# Nanobody variants against a Streptomyces anti-sigma factor antagonist

Target, a Streptomyces anti-sigma factor antagonist: MTAVPSVRRADDCGAWAVVILTGEVDLALAPALREIVDALIADGRARIVLDLEDVSFMDSSALGVLVYAMRQAEALGGALRLAGPCEQVRRMLELTGLDTVVQVFARVAAACDHPDL

Starting nanobody: QVQLVESGGGMVQPGGSLRLSCAASGFTISHYATSWVRRAPGKGPEWVSDIFLGSTMLYYADSVKGRFTISRDNAKNTLYLQMNSLKPEDTALYYCVKGDLIDGRRELSWGQGTQVTVSS

Predicted starting complex, target first:
């Protein structure tokens, strides 16, 4: 029915490291997402885009990892950006107010081309 | 005018507890993500905890999980940090921070900070 949940690195998009999430992102997948974020931070990669185009669902566990990633990136002078959230994910970002502290884009290309300001 | 005033710091022995307060004025605290950030001697800022809109969306740094609790009193427009089981490595200047995005840019308002010293 739904795609198998997964998280993986994609090719970089300019200075941005791209991480692709697929399926339902919840407590089961949250550790894998955190592990990829930790690896990026350890490698000095502080500009991170999460590609959410194929994500059908996120819960509080997943959103907690997004906050973690944002704070780790900011500690190195970078940022976390989100691309392509579906209606359910966008609503969760709005209800929690995370959309007031993390930039959200319609697609990865827009997230990568946006200036740091 | 946005203002954030921290209080409740002091000296405490390892294993002790402190409760920090941050009185906010010039904005409604429940309408924004608010945070505790600490700066230990010789280190950059560490985001300790966040409380987002809706009290169920919280963040804690791994170094403080299970020991610190962030909370908010909307009637008093005040942010709190309950710090239990304090360790010498928690020694730092603790700041209350209001976050916002303005024109896609992070805009942070900081308090003056309150000093926490955990001496062994």
């Amino acid at each position: 029915m739904t795609a198998v949940p997964s998280v993986r690195r994609a090719d970089d998009c300019g200075a941005w490291a791209v991480v692709i999430l697929t399926g339902e992102v919840d407590l089961a997948l949250a550790p894998a997402l955190r592990e990829i974020v930790d690896a990026l931070i350890a490698d000095g990669r502080a500009r991170i885009v999460l590609d959410l185009e194929d994500v059908s669902f996120m819960d509080s566990s997943a959103l907690g990892v997004l906050v973690y990633a944002m704070r780790q990136a900011e500690a190195l002078g970078g940022a976390l950006r989100l691309a392509g959230p579906c209606e359910q994910v966008r609503r969760m970002l709005e209800l929690t107010g995370l959309d007031t502290v993390v930039q959200v884009f319609a697609r990865v290309a827009a997230a990568c081309d946006h200036p740091d300001l | 005018q946005v203002q954030l005033v921290e209080s409740g710091g002091g000296m405490v022995q390892p294993g002790g507890s402190l409760r920090l307060s941050c009185a906010a004025s010039g904005f409604t605290i429940s309408h924004y993500a608010t945070s505790w950030v600490r700066r230990a001697p010789g280190k950059g800022p560490e985001w300790v905890s966040d409380i987002f809109l809706g009290s169920t969306m919280l963040y804690y740094a791994d170094s403080v999980k299970g020991r610190f609790t962030i909370s908010r009193d909307n009637a008093k427009n005040t942010l709190y940090l309950q710090m239990n089981s304090l360790k010498p490595e928690d020694t730092a200047l603790y700041y209350c921070v209001k976050g916002d995005l303005i024109d896609g840019r992070r805009e942070l308002s900081w308090g003056q900070g309150t000093q926490v010293t955990v001496s062994s």

The structures and the effect of every sequence change are computed predictions, not measurements.

## Round 1: D50W

What happens when tryptophan replaces Asp50 in the binder's CDR2?

Result: Predicted binding is far weaker, and the starting design remains the parent. Asp50 forms a salt bridge with target Arg71, whereas the variant has no reliable placement on the target. Losing the negative charge is a likely cause.

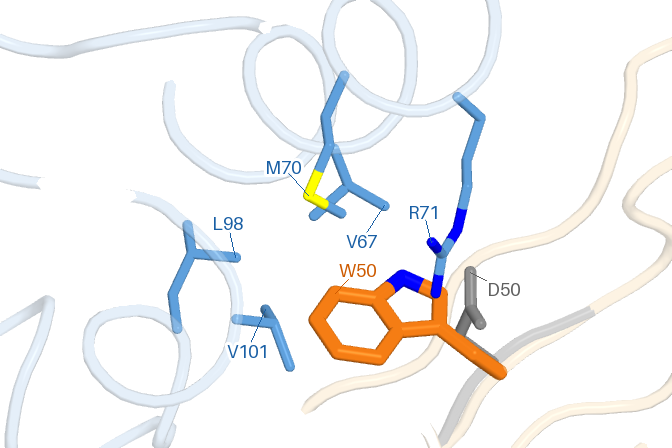
D50W overlaid on the parent's pose, with the old side chain gray, the new one orange and target residues, including Val67 and Arg71, blue. Each close-up shows one of several predicted models, with close polar atoms joined by dashes; a bond that most other predictions lack is treated as absent in the text.

## Round 2: F52R

How does arginine fare in place of CDR2's Phe52?

Result: The variant is a much poorer predicted binder and is dropped. Phe52 rests against target Val67 and Leu98, and with arginine no dependable complex emerges. This nonpolar patch probably suits a phenyl ring better than a flexible, charged chain.

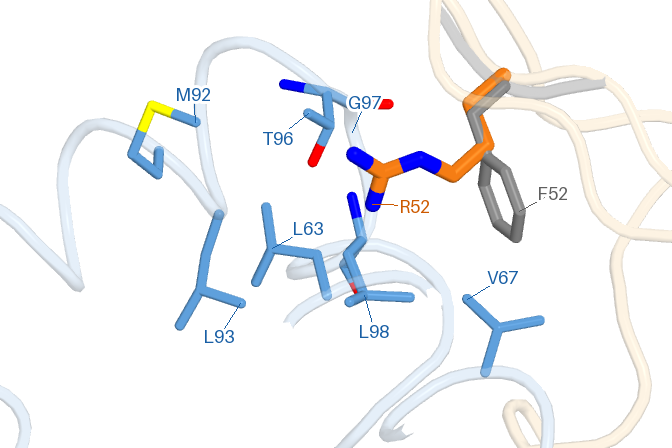
F52R overlaid on the parent's pose, near target Val67, Thr96 and Leu98.

## Round 3: M57Y

What does tyrosine do in place of Met57 in CDR2?

Result: It makes predicted binding much weaker, so methionine stays. Met57 lies against target Leu63 and Thr96. The variant's placement is uncertain, but a broad, rigid ring may fit poorly here.

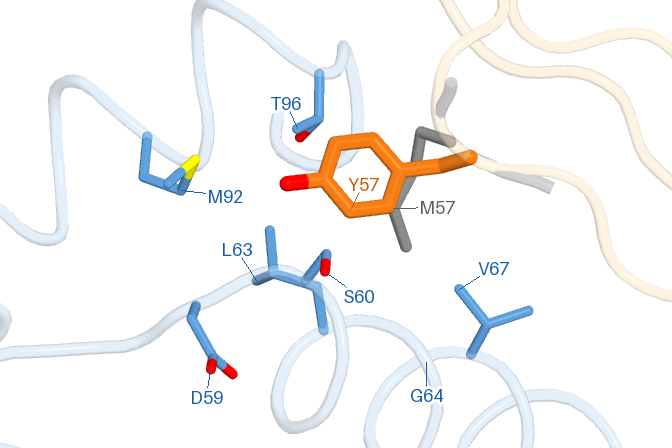
M57Y with target Ser60, Leu63, Val67 and Thr96.

## Round 4: Y59Q

What if Tyr59 in CDR2 becomes glutamine?

Result: This is a poorer predicted binder, and the parent stands. Tyr59 touches Val67, Tyr68 and Arg71 along a target helix. The variant cannot be placed with confidence, perhaps because the smaller, polar glutamine covers less of that surface.

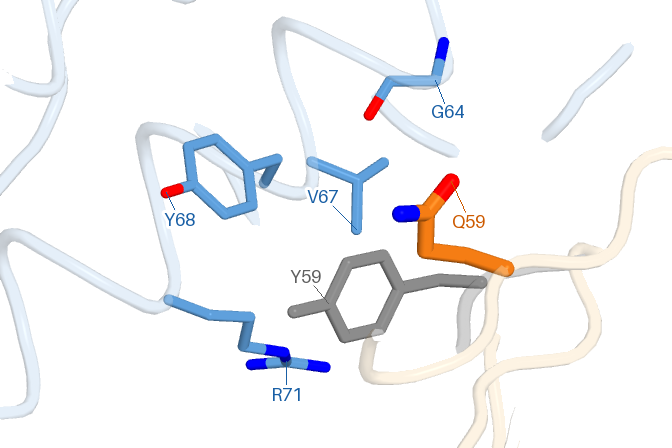
Y59Q with target Val67, Tyr68 and Arg71.

## Round 5: G54I

What comes of replacing CDR2's Gly54 with isoleucine?

Result: Predicted binding is stronger, and this variant becomes the parent. Glycine has no consistent contact, while Ile54 reaches target Leu95 and Thr96. The gain plausibly comes from burying more nonpolar surface.

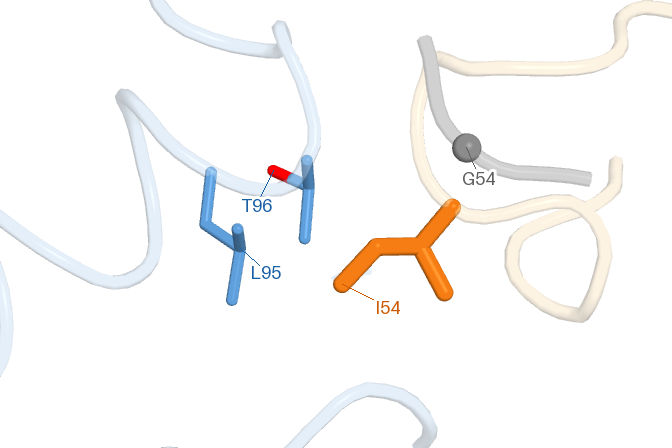
G54I with target Leu95 and Thr96.

## Round 6: F52P + D100N

How do proline at CDR2 position 52 and asparagine at CDR3 position 100 fare together?

Result: The pair gives a far poorer predicted binder, and neither is kept. In the parent, Phe52 meets target Val67 and Leu98, and Asp100 only grazes target Thr100. The variant has no trustworthy pose. Losing the ring is the likelier cause, though the two effects are not separated.

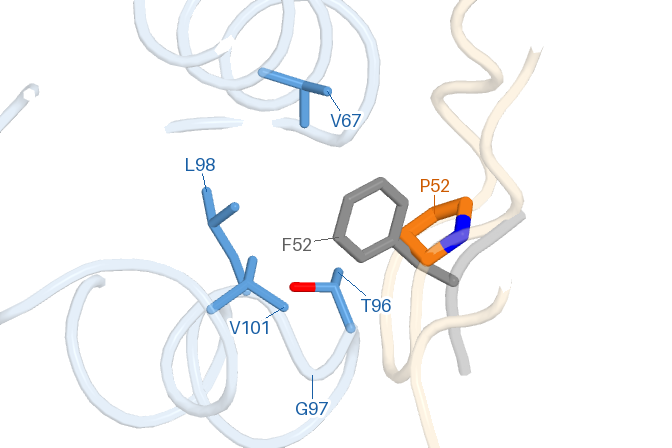
F52P overlaid on the parent's pose, near target Val67, Leu98 and Val101.

## Round 7: F52I

What about isoleucine in place of the binder's Phe52?

Result: Predicted binding is far weaker, so Phe52 stays. The parent's packing against target Val67 and Leu98 gives way to an uncertain arrangement. Since isoleucine is also nonpolar, the site seems to need the ring's size and flat shape as well.

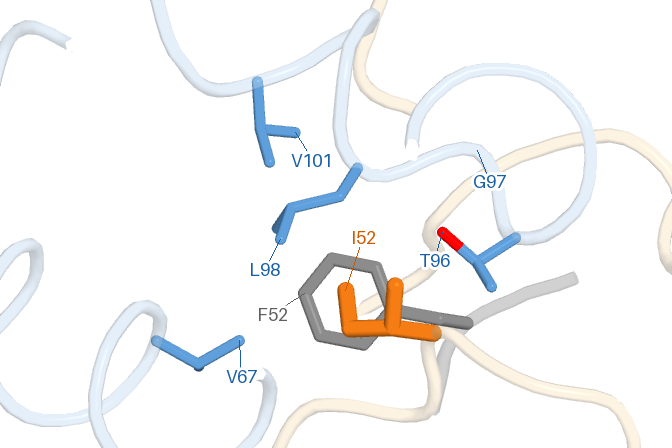
F52I with target Val67, Leu98 and Val101.

## Round 8: D50G

How does the binder respond to glycine in place of Asp50?

Result: It becomes a much poorer predicted binder, and the replacement is discarded. Glycine cannot form the salt bridge to target Arg71, and the modelled complex is unreliable. Both a tiny and a bulky neutral residue fare badly, which points to the charge.

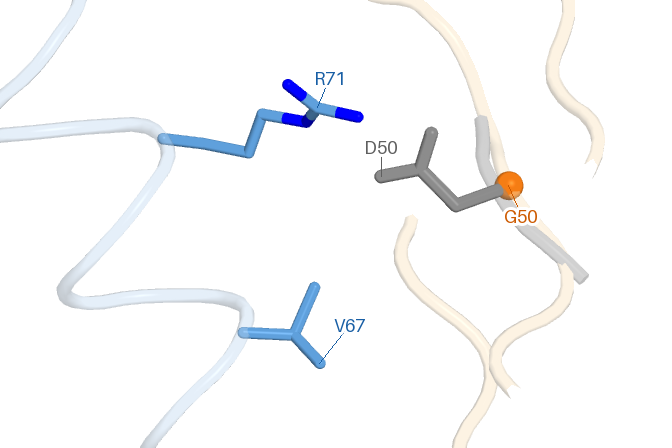
D50G overlaid on the parent's pose, near target Val67 and Arg71.

## Round 9: D50W

What does tryptophan at position 50 do now that the parent carries Ile54?

Result: Once more, predicted binding is far weaker, and Asp50 is retained. No convincing pose appears, so Ile54's added packing apparently cannot make up for the missing salt bridge to target Arg71.

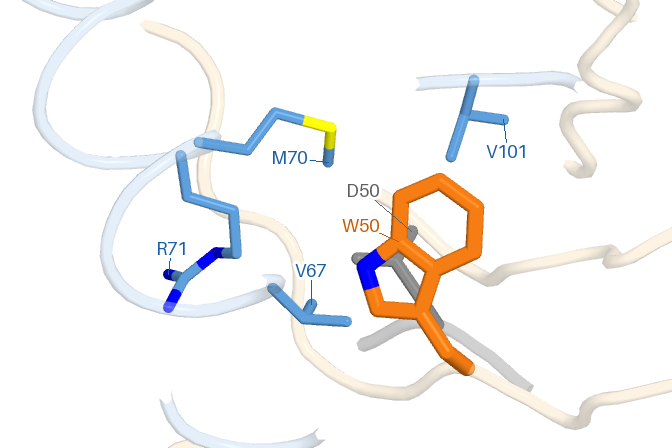
D50W with target Val67, Met70, Arg71 and Val101.

## Round 10: L53I

What happens when Leu53 in CDR2 becomes its isomer, isoleucine?

Result: Predicted binding is about the same, and the parent keeps leucine. Both residues touch target Thr96 and Gly97 and form a backbone-to-backbone hydrogen bond with that threonine. The bond uses no side-chain atoms, which may explain the tolerance.

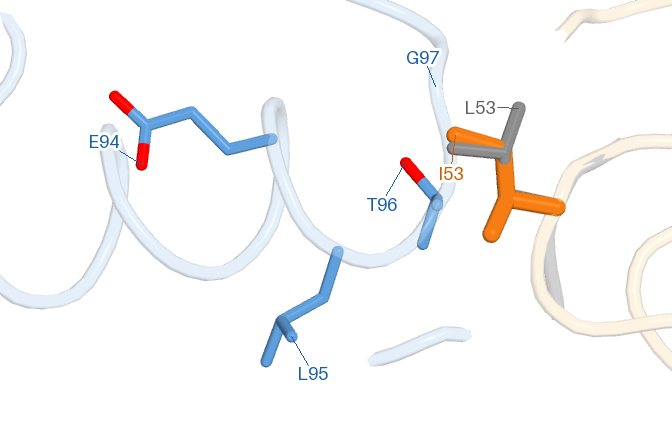
L53I with target Leu95, Thr96 and Gly97.

## Round 11: R105Q

How does glutamine compare with Arg105 in CDR3?

Result: The variant is a comparable predicted binder and is not adopted. Arg105 leans on target Leu117, while glutamine only brushes target Gln103, His114 and Leu117. The arginine's contact therefore seems to contribute little.

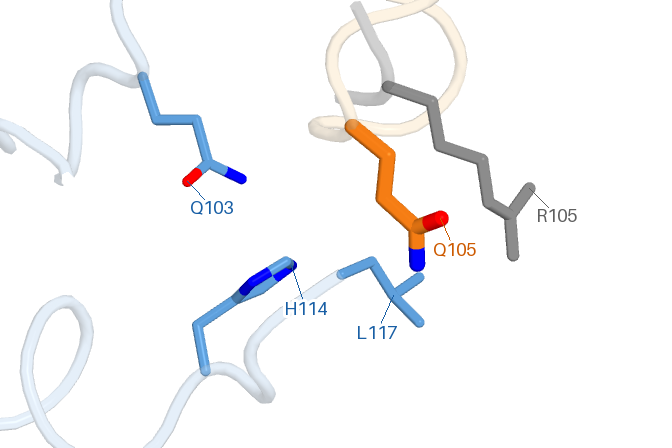
R105Q with target Gln103, His114 and Leu117.

## Round 12: G99D

What follows when aspartate replaces Gly99 in CDR3?

Result: This is a better predicted binder and the new parent. Where glycine has no regular partner, Asp99 forms a salt bridge with target Arg71 and touches target Val101. Elsewhere, binder Arg106 gains packing against target Glu74, binder Leu101 loses its packing against target Thr100, and binder Gly104 loses its backbone hydrogen bond to target Gln103.

A second carboxylate at target Arg71 probably outweighs these losses, and may ease repulsion from the binder's nearby Arg106.

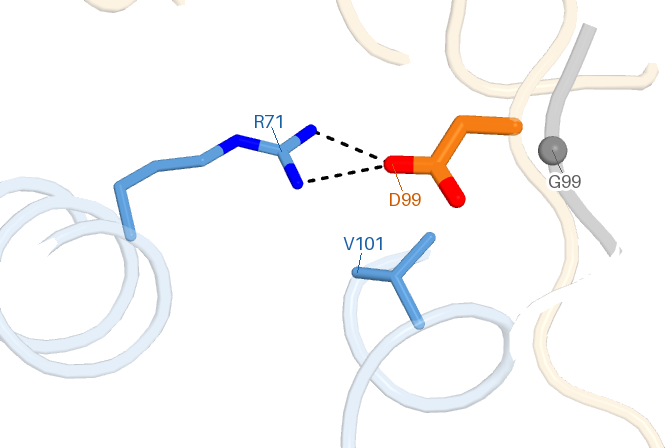
G99D with target Arg71 and Val101.

## Round 13: L101I + R106H

What is the joint effect of isoleucine for Leu101 and histidine for Arg106, both in CDR3?

Result: Predicted binding is much weaker, and both are dropped. The parent's Leu101 makes a backbone hydrogen bond with target Thr100 and lies along target Val101, Val102 and Gln103. Its Arg106, although near the like charge of target Arg71, forms a salt bridge with target Glu74 and a hydrogen bond to the backbone of target Val101.

The variant's position is unresolved. Shorter, mostly neutral histidine may lose the salt bridge, or isoleucine's branching may disturb the backbone pairing, but neither replacement is tested alone.

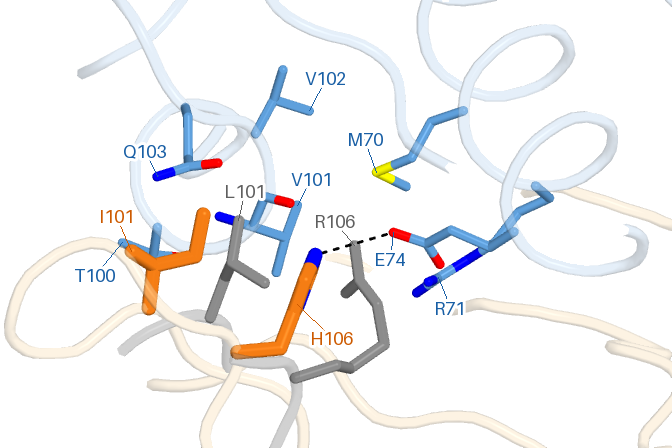
L101I + R106H with target Arg71, Glu74 and Thr100 through Gln103.

## Round 14: M57L

How does leucine fare in place of CDR2's Met57?

Result: It yields a far better predicted binder, which becomes the parent. Leu57 keeps methionine's contacts with target Leu63 and Thr96 and adds target Val67, while binder Arg106 gives up its packing against target Glu74. A compact, branched side chain probably fills this nonpolar site more snugly, with less flexibility to lose.

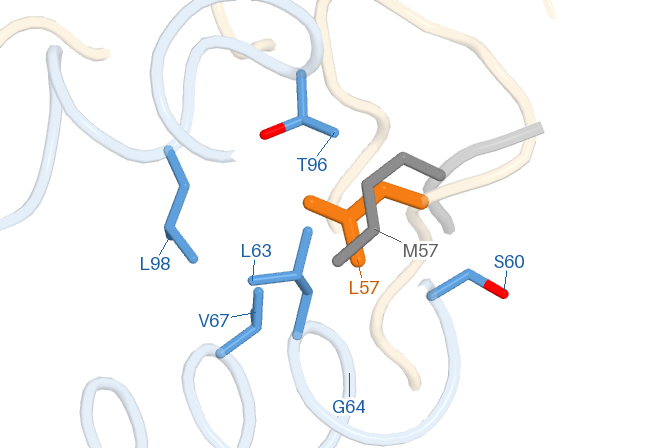
M57L with target Leu63, Val67 and Thr96.

## Round 15: L57F

What if the binder's Leu57 becomes phenylalanine?

Result: Predicted binding is far weaker, so leucine stays. Both side chains touch target Leu63, Val67 and Thr96. Binder Phe52 loses contact with target Val101, while binder Leu101 regains its packing against target Thr100 and binder Gly104 its hydrogen bond to target Gln103.

These contacts do not explain so large a drop. Taken with the tyrosine variant, it suggests that aromatic rings are too bulky here.

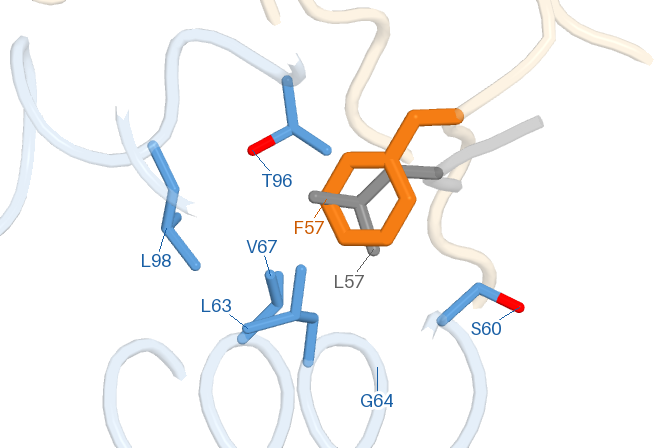
L57F with target Leu63, Val67 and Thr96.

## Round 16: A33V + D100V

What do valines do in place of Ala33 in CDR1 and Asp100 in CDR3?

Result: Together they make predicted binding stronger, and both are carried forward. Ala33 scarcely reaches target Val101, whereas Val33 sits against it. Binder position 100 stays peripheral, skimming target Thr100 as aspartate and also target Val101 as valine. Binder Phe52 gains contacts with target Thr96 and Gly97. Fuller nonpolar packing may be responsible, but the credit cannot be assigned to either replacement alone.

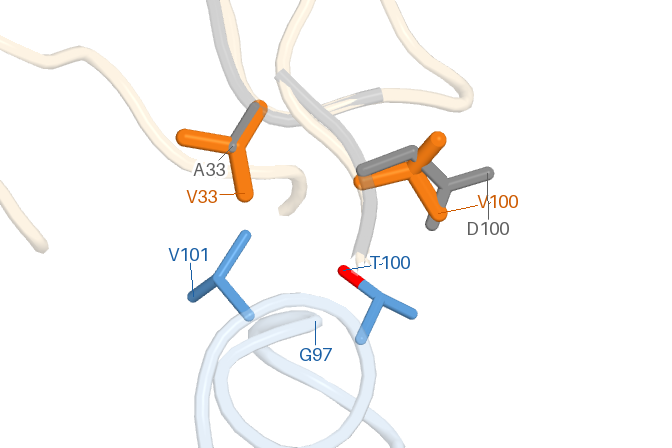
A33V + D100V with target Gly97, Thr100 and Val101.

## A33V + G54I + M57L + G99D + D100V

The best design of the series carries these five replacements and is a far better predicted binder than the start.

Final nanobody: QVQLVESGGGMVQPGGSLRLSCAASGFTISHYVTSWVRRAPGKGPEWVSDIFLISTLLYYADSVKGRFTISRDNAKNTLYLQMNSLKPEDTALYYCVKDVLIDGRRELSWGQGTQVTVSS

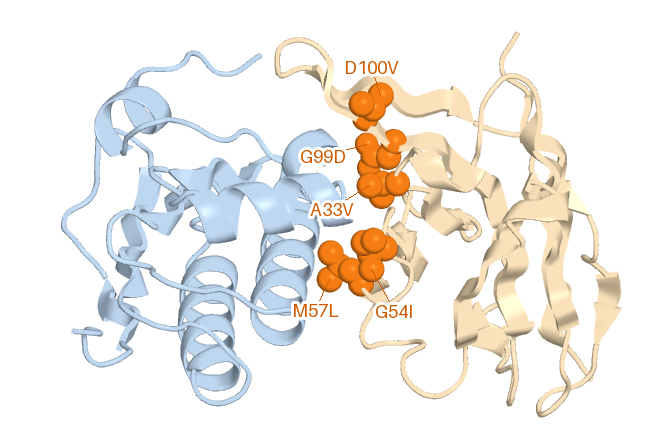
The final complex, with the target pale blue, the binder pale orange and the side chains that differ from the start as orange spheres.

## What does this target want from a binder?

The predictions favor a CDR2 whose nonpolar side chains match the target in shape. That means a phenyl ring at 52 over target Val67 and Leu98, isoleucine at 54 against target Leu95 and Thr96, leucine at 57 beside target Leu63 and Val67, and tyrosine at 59 along the target helix. Valines at binder positions 33 and 100 are favored as a pair.

They also favor acidic side chains at binder positions 50 and 99, both paired with target Arg71. In CDR3, Leu101 and Arg106 appear worth keeping together, for backbone pairing with target Thr100 and a salt bridge to target Glu74, respectively.

The binder tolerates isoleucine at 53 and glutamine at 105. The predictions argue against removing the charge at 50, giving up the rings at 52 or 59, or placing an aromatic ring at 57.